# Substitutions in a minibinder for a bacterial small RNA 2'-O-methyltransferase

Target, small RNA 2'-O-methyltransferase from bacteria: MLHGALTNRDRRLAGFDAAGVVEVIEHIDPPMLDAFASALFGAARPKTIVLTTPNVEYNAKFEAPHGHRLRHADHRFEWSRAEFEAWAREMADRFRYELRIDGIGDSDPEFGPPTQMAVFTCS

Starting binder: SNKLLDEAYDRTLDVIADDVFKISKKDFKKEFKELKKEIEEKVKEAIKKGFVEVEGPFKVDDKGIKLRGRFIVAPDPNDPNKLRFPLFLIKKQ

Computed backbone of the complex, before any changes:
């Protein structure tokens, strides 16, 4: 499974300047997310991490008023902008990264962009 | 959708090119794409049940910055003939 590649804390992952983590975390079982974060932010510790995930609020634009809450059946969760920001700020604080959050794609005035991005930078 | 995923990759690579390596976004994305194709050829028969880690050098333009990428490559859960590159690490060589 994808998250298992990082949770093994492989020392070969250290020494990189950048990481791309594109549409990954929503596939990780919530009990395993902390282990993934420790491997990525703590052990590998790239100077810059670019991480993207869906914005669940935007899903309202894809469906009729019925309860299709998640964008993809294989997702374990999808976060609102507030939930993603809270998680990203906790990661930045815990692992001592600076954080910037941006949107990706055409933003809706009410629901925001379809995809959210966090850029983590350490000195 | 594929469009949203493509935009996520595109924007991610833009940030890495601009903020980390200070190189042409267009050239970086072109060479990144070429490296992915080389990796796909290497692993398409070996990747049966999970992910594979693959590493390879690439350079941006003829005389530009030389980089090395390490990729987690996974089968597409919806199309057995496609691969995904959800996670990658890049450094100057």
């Amino acid at each position: 499974m994808l998250h298992g590649a990082l949770t093994n804390r492989d020392r070969r992952l250290a020494g990189f300047d950048a990481a791309g983590v594109v549409e990954v975390i929503e596939h990780i079982d919530p009990p395993m997310l902390d282990a993934f974060a420790s491997a990525l932010f703590g052990a590998a510790r790239p100077k810059t991490i670019v991480l993207t995930t869906p914005n669940v609020e935007y899903n309202a634009k894809f469906e009729a008023p019925h309860g299709h809450r998640l964008r993809h059946a294989d997702h374990r969760f999808e976060w609102s902008r507030a939930e993603f920001e809270a998680w990203a700020r906790e990661m930045a604080d815990r692992f001592r990264y600076e954080l910037r959050i941006d949107g990706i794609g055409d933003s809706d005035p009410e629901f925001g962009p379809p995809t959210q991005m966090a850029v983590f930078t350490c000195s | 959708s594929n469009k949203l995923l493509d935009e996520a990759y595109d924007r991610t690579l833009d940030v890495i090119a601009d903020d980390v390596f200070k190189i042409s976004k267009k050239d970086f994305k072109k060479e990144f794409k070429e490296l992915k194709k080389e990796i796909e050829e290497k692993v398409k028969e070996a990747i049966k049940k999970g992910f594979v880690e693959v590493e390879g050098p690439f350079k941006v333009d003829d005389k530009g910055i030389k980089l090395r990428g390490r990729f987690i490559v996974a089968p597409d859960p919806n199309d057995p003939n496609k691969l995904r590159f959800p996670l990658f690490l890049i450094k100057k060589q």

None of these binders was made or assayed, so all structures and effects on binding are predictions.

## Helix 1 and the binder's sheet

Candidate 1 combined E7->K and T12->V, and predicted binding was unchanged. Both substitutions lay in binder helix 1. K7, like the glutamate, only grazed target I104 and G105, while V12 rested on target V22 and V50 as the threonine had. Valine and threonine are nearly the same shape, which probably explains the preserved fit. The starting design remained the reference, the best design so far.

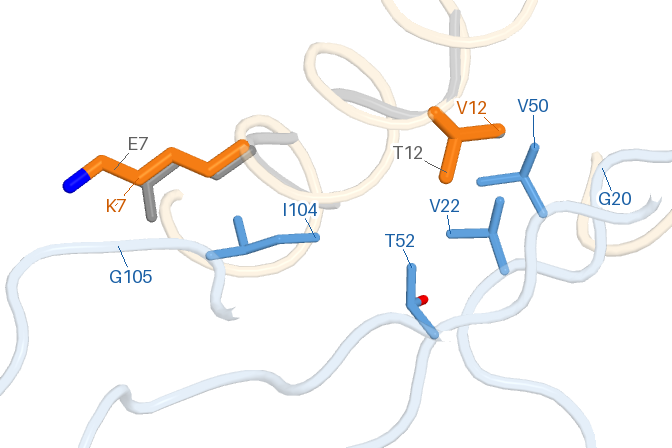
T12->V and E7->K near target V22, V50, I104 and G105, with old side chains in gray, new ones in orange and target residues in blue. Only one of the repeated predictions is pictured each time, with dashes for its possible hydrogen bonds; the text goes by what most predictions agree on, which may be fewer bonds.

Candidate 2, with D19->Y and R70->Y, scored level with the reference. In helix 1, Y19 gave up the salt bridge to target R100 and found no lasting replacement. In strand 2, Y70 kept contact with target L13 but not F16, and removed a positive charge from beside target R12. Relief of that repulsion may have offset the lost salt bridge. Neither substitution was retained.

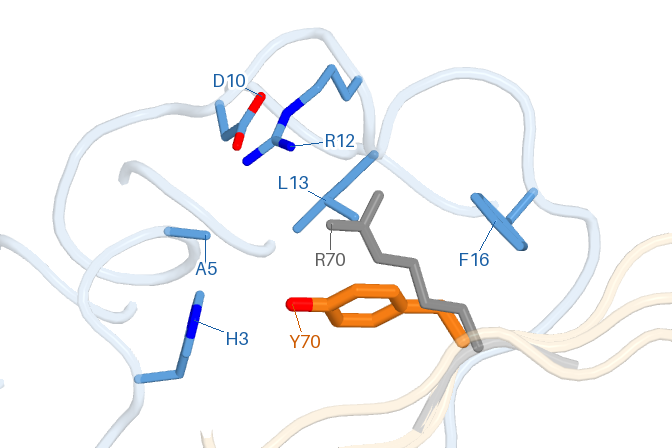
R70->Y with target R12, L13 and F16.

In candidate 3, E7->Q and R70->L were together predicted to be neutral, and were not kept. Q7 stayed at the margin of the interface. L70 lay against target L13 and F16 without the charge conflict with target R12, but binder I72 lost contact with target A5. Removing the unfavorable charge again brought no net gain.

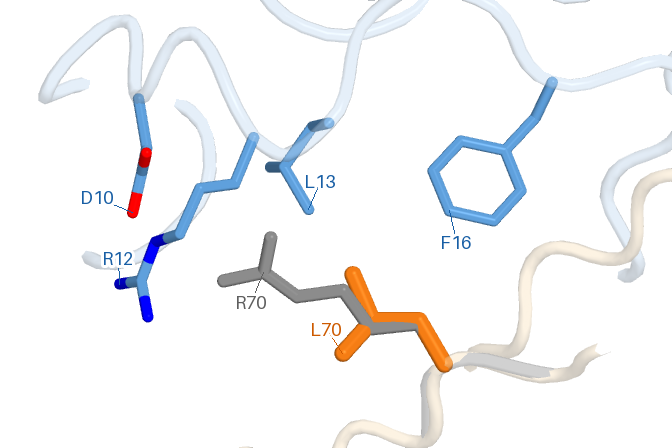
R70->L beside target D10, R12, L13 and F16.

Candidate 4 carried I47->V and I90->L and was expected to be a stronger binder. Position 47, in helix 2, had no persistent target contact with either side chain. L90, in strand 3, kept the backbone hydrogen bonds to target D17 and A18 that pair this strand with the target's sheet. The differences appeared elsewhere: binder R68 reached target L13, and binder R70 settled against target A5 and hydrogen-bonded to its backbone, while binder R70 and K91 left target F16. A small adjustment of the binder's fold may have been responsible, but neither substitution was tried alone. This candidate became the reference, and both were carried forward.

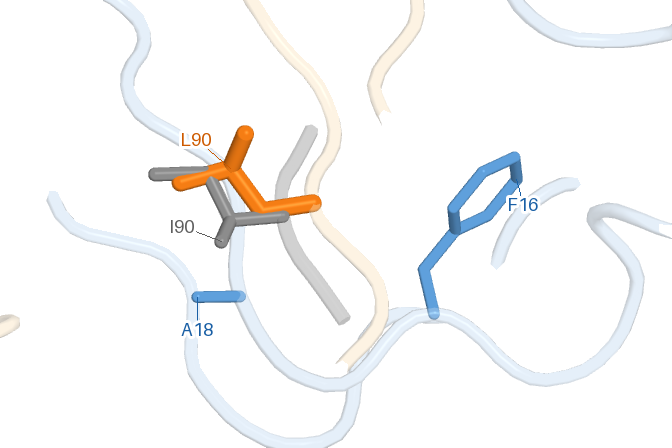
I90->L with target F16 and A18.

## The target-facing side of helix 1

T12->I, in candidate 5, reduced predicted binding. The isoleucine added target G20 and T52 to the threonine's contacts with target V22 and V50, but binder A8 lost target E23 and binder L87 lost target F36. Since valine had been tolerated in candidate 1, the likely problem was size: one more carbon may have held the helix away from the target's sheet.

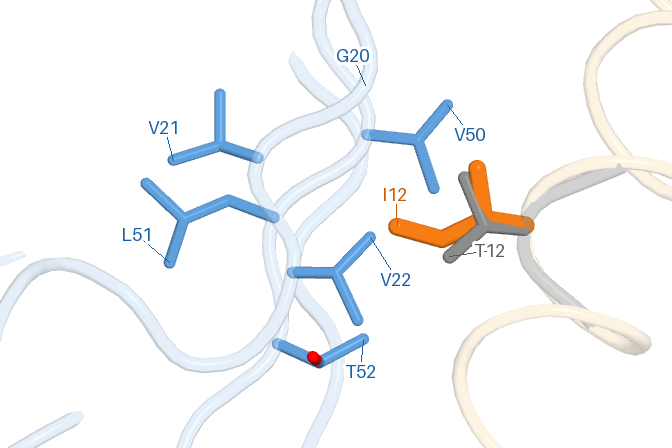
T12->I among target G20, V22, V50 and T52.

Candidate 6, which paired E7->N with V15->F, scored below the reference. N7 came closer to target I104. V15 had fitted against target V50, M117 and V119, whereas F15 no longer reached M117. The salt bridges from binder R11 to target D102 and from binder D19 to target R100 also broke. A ring too bulky for this hydrophobic site would explain disruption on both sides of it, although N7 may have contributed.

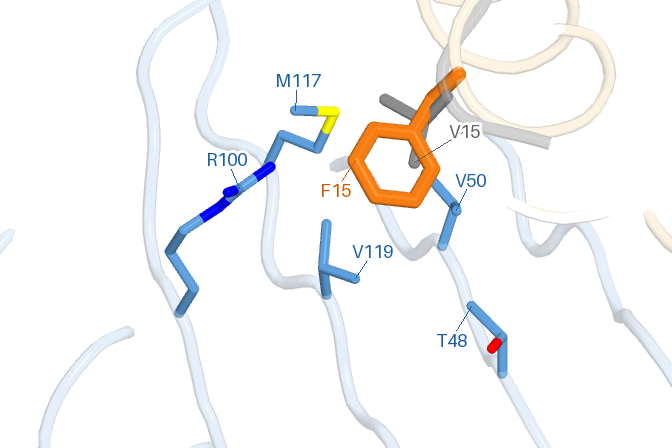
V15->F with target V50, R100, M117 and V119.

## Strands 1 and 3

Candidate 7 introduced E55->Y in strand 1 and was expected to be a weaker binder. The glutamate had lain against target L13, while the tyrosine only brushed target A5 and L13. Binder R68 lost L13, and binder R70 lost its hydrogen bond and contact with A5. The ring appeared to unsettle the neighboring arginines while contributing little itself.

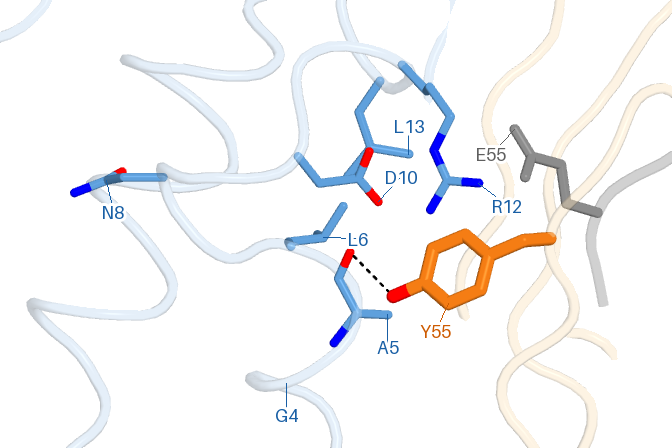
E55->Y near target A5, N8 and L13.

Predicted binding was also reduced in candidate 8, with E55->D and F85->P. The shorter D55 hardly reached target L13, and binder R70 lost both its contact with target A5 and its hydrogen bond to the target N8 backbone. Glutamate may offer the reach and flexibility that both aspartate and tyrosine lack here. Loop position 85 had no regular target contact before or after, but proline could have constrained the approach to strand 3, where binder L87 lost target F36.

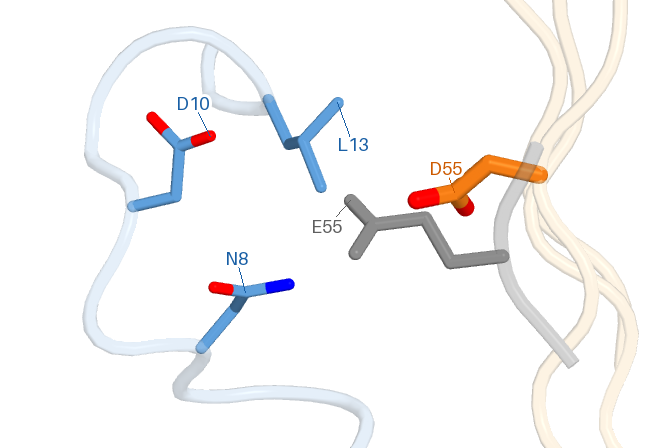
E55->D with target N8, D10 and L13.

The L87->I substitution of candidate 9 was predicted to be neutral. In strand 3, the isoleucine kept the leucine's contacts with target L6 and F36 and added target V24, so this hydrophobic patch seemed to accept either isomer. Binder K91 regained target F16, while binder R68 and R70 lost contacts around target A5, N8 and L13. The reference stayed as it was.

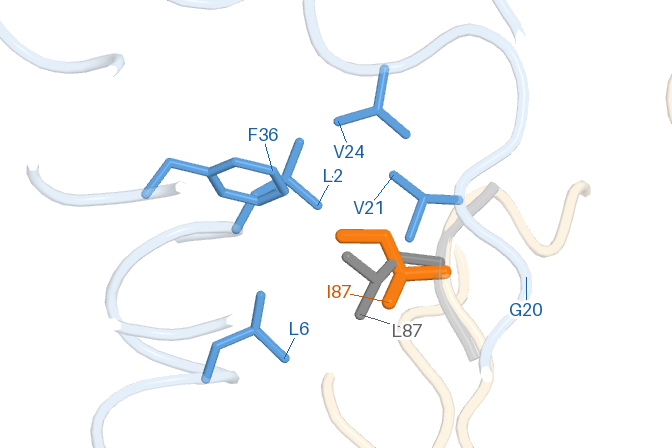
L87->I among target L6, V24 and F36.

## Helix 1 and strand 2

Candidate 10, A8->F, scored far below the reference. The alanine in helix 1 had sat against target E23 and T52. The phenylalanine kept E23 but extended toward target I104 and T115 in place of T52. Binder L4 lost target R71, binder L5 lost target E23, and the salt bridge between binder R11 and target D102 broke. The space under this turn of the helix was probably too small for a ring.

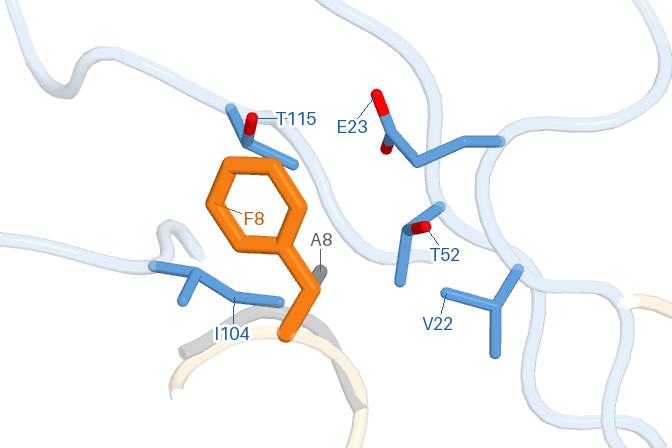
A8->F with target E23, T52, I104 and T115.

With E7->M, candidate 11 showed no change in predicted binding and was not adopted. Methionine skimmed target I104 and G105 just as glutamate had. In this arrangement, position 7 was apparently too peripheral for a hydrophobic side chain to help.

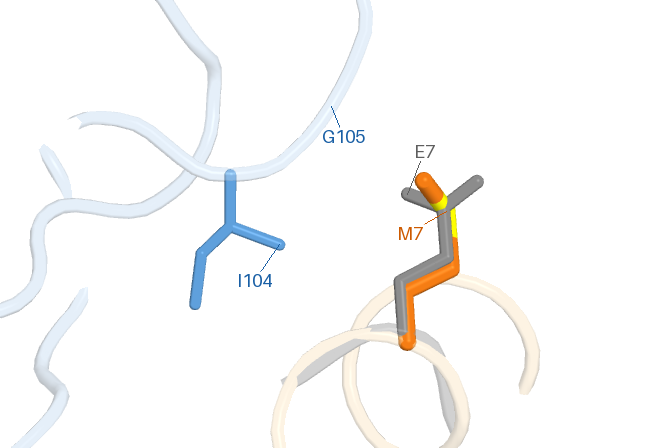
E7->M beside target I104 and G105.

R11->L and I72->F, combined in candidate 12, were predicted to be deleterious. Binder R11 had formed a salt bridge with target D102, hydrogen-bonded to the target G103 backbone and lain along target I104 and M117. Leucine, which is shorter and cannot make side-chain hydrogen bonds, kept only I104. In strand 2, F72 retained target A5 but lost target L2. Either substitution could account for the result.

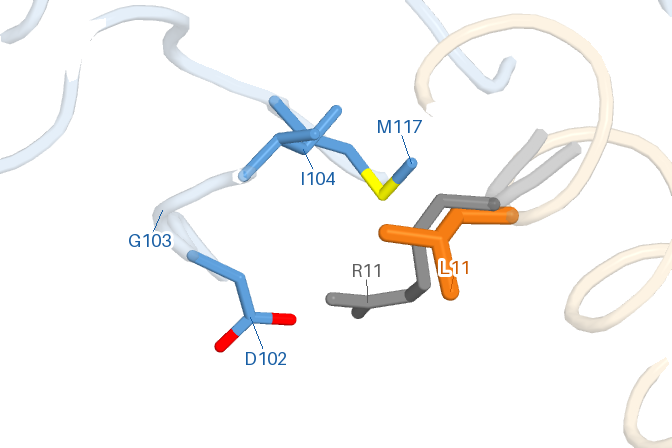
R11->L with target D102, G103, I104 and M117.

Candidate 13 carried R70->L alone and scored below the reference. Here the arginine hydrogen-bonded to the backbone of target A5 and N8 and to the N8 side chain, and also touched target L13. Leucine exchanged these interactions for contact with target F16. The same substitution had been part of a neutral pair in candidate 3, when R70 lacked those hydrogen bonds and sat near target R12. The arginine's value therefore seemed to depend on how it was positioned.

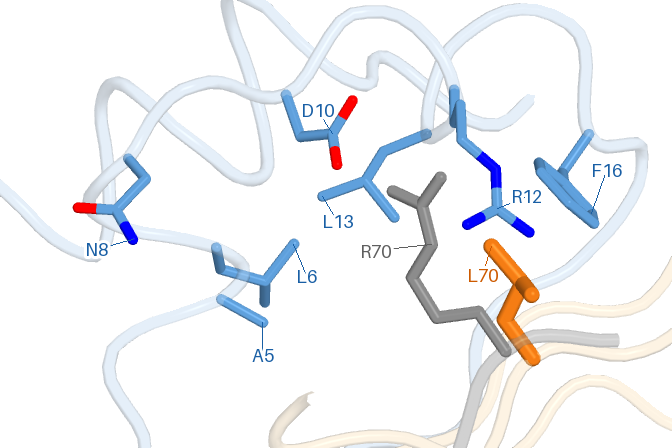
R70->L near target A5, N8, L13 and F16.

Candidate 14, with F51->I and I72->N, was expected to bind more weakly. Loop residue 51 moved from target M1 to target A5. N72 traded the isoleucine's nonpolar contacts with target L2 and A5 for a hydrogen bond to the L2 backbone. Binder R70 also left A5 and came near the like charge of target R12. The new hydrogen bond probably did not make up for poorer hydrophobic cover of the target's N-terminal segment, though the substitutions were not separated.

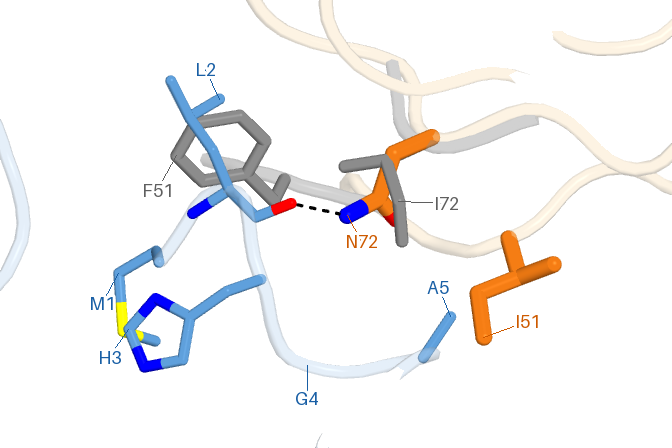
I72->N and F51->I with target M1, L2 and A5.

## Around the edge of the target's sheet

In candidate 15, I16->W and L90->K reduced predicted binding. W16, in helix 1, spread from the isoleucine's contact with target A18 onto target A19 and G20. K90 touched target F16 but lacked the backbone hydrogen bonds that L90 had made with target D17 and A18. The binder sat differently on the target, and binder V15 lost target M117. The large indole may have crowded the sheet's edge, or lysine may have fitted poorly in the pairing strand.

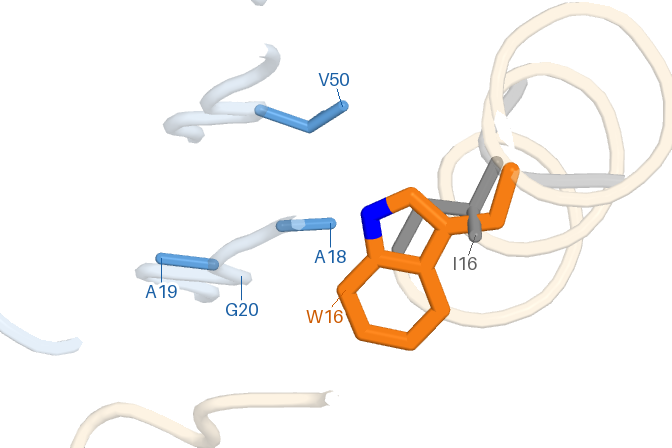
I16->W over target A18, A19 and G20.

Candidate 16 combined P86->T with K91->F and scored below the reference. T86 touched target E23 but lost the proline's backbone hydrogen bond with target V22. K91 had contacted target L13 and A14 and hydrogen-bonded to the A14 backbone. F91 instead paired with the backbone of target D17 and A18, previously the role of binder L90. The binder was displaced, and binder F88 now met target L6 and F36, the partners of binder L87. Together these changes suggested that strand 3 had slipped by one residue.

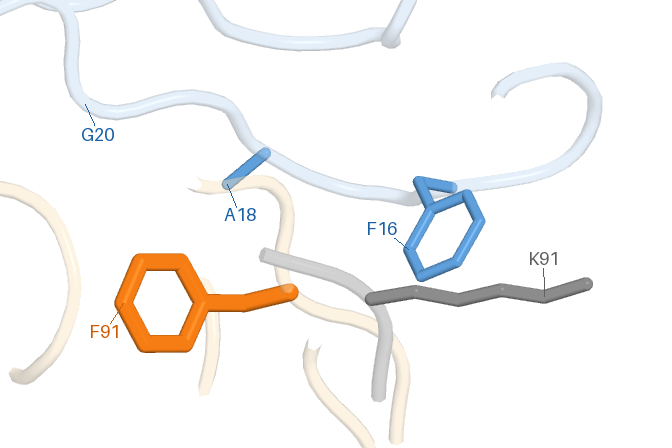
K91->F with target F16, A18 and G20, the old binder superimposed on the new pose.

V20->A, the sole substitution in candidate 17, improved predicted binding. The valine in helix 1 had contacted target D17, A18 and T48. Alanine kept only T48, but its backbone gained a hydrogen bond to target K47. Farther along the helix, binder L4 moved from target R71 to I104 and T115, and binder E7 engaged target I104, while binder A8 lost target E23 and T52. The smaller side chain probably let the helix settle at a more favorable angle. This candidate became the reference.

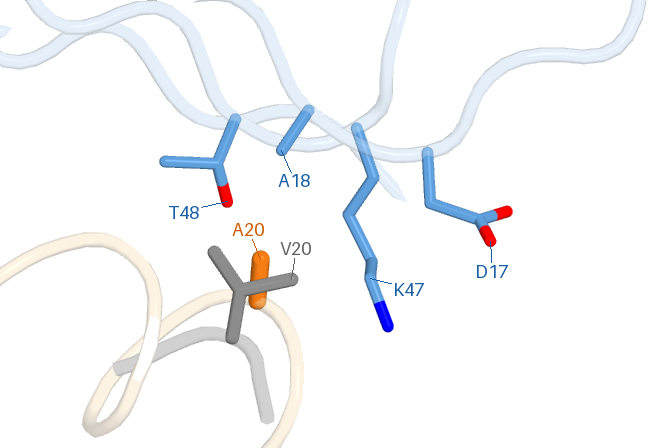
V20->A with target D17, A18, K47 and T48.

Candidate 18 combined E7->K with the reversion A20->V, and the pair was predicted to be deleterious. V20 recovered its earlier contacts but lost the hydrogen bond to target K47, and binder L4 withdrew from target I104 and T115. K7 made only glancing contact where E7 had rested on target I104 and hydrogen-bonded to the target G105 backbone. The result was consistent with undoing the previous gain, although losing the newly engaged glutamate may have added to the cost.

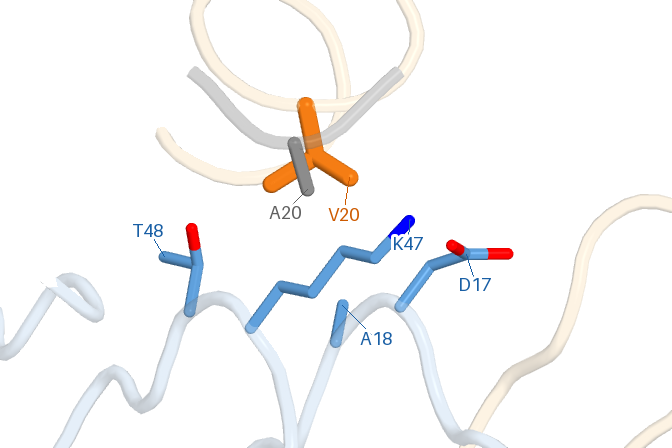
A20->V beside target D17, A18, K47 and T48.

With I72->P, candidate 19 was expected to be a much weaker binder. The isoleucine had rested on target A5, which the proline scarcely reached, and binder L4 and E7 lost their contacts with target I104. The local loss seemed too small to explain so large an effect. Proline lacks a backbone NH and fits poorly within a strand, so it may have distorted the binder's sheet.

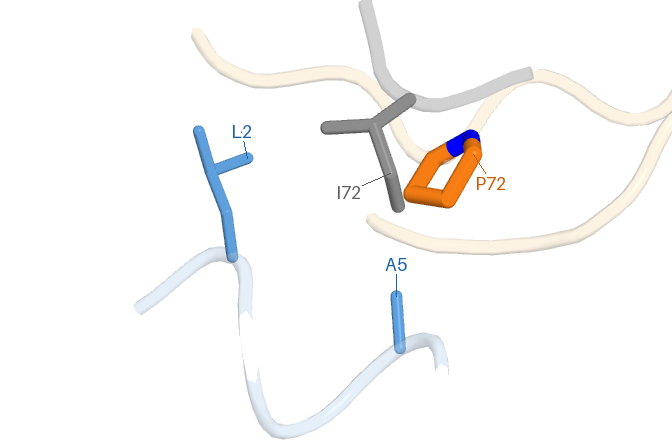
I72->P near target L2 and A5.

## The final interface

Candidate 17 was the best design overall. It carried V20->A, I47->V and I90->L, scored far above the starting binder and had a confidently predicted interface.

Final binder: SNKLLDEAYDRTLDVIADDAFKISKKDFKKEFKELKKEIEEKVKEAVKKGFVEVEGPFKVDDKGIKLRGRFIVAPDPNDPNKLRFPLFLLKKQ

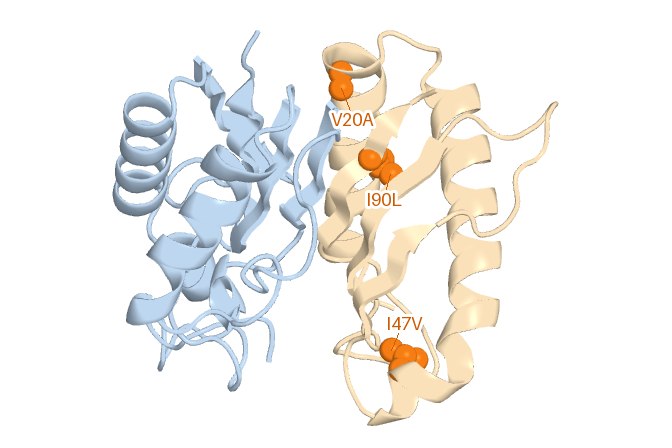
The final complex, with the target in pale blue, the binder in pale orange and the side chains that differ from the start as orange spheres.

The predictions favored a binder that extends the target's sheet and lays a helix closely across it. Binder P86, F88, L90 and K92 supplied backbone hydrogen bonds along target D17 to V22. Alongside them, leucine or isoleucine at binder position 87 covered target L6 and F36, and binder L89 met target F16 and A19. Candidates that disturbed this strand pairing scored lower.

On the binder's helix, the models preferred compact side chains: alanine at 8, threonine or valine at 12, valine at 15 against target V50, M117 and V119, nothing as large as tryptophan at 16, and alanine at 20 beside target T48. Binder L4 and R11 flanked target I104, with the arginine also reaching the target G103 backbone. Binder D19 paired with target R100, though one neutral candidate lacked that salt bridge. Position 7 accepted several side chains while it remained peripheral.

Near the target's N-terminus, the predictions favored keeping binder F51 and I72 as hydrophobic cover, along with E55. Binder R70 appeared useful when it could make hydrogen bonds, which it no longer did in the final model. The substitutions most clearly to avoid were an aromatic ring under the helix at position 8 and proline within strand 2 at position 72.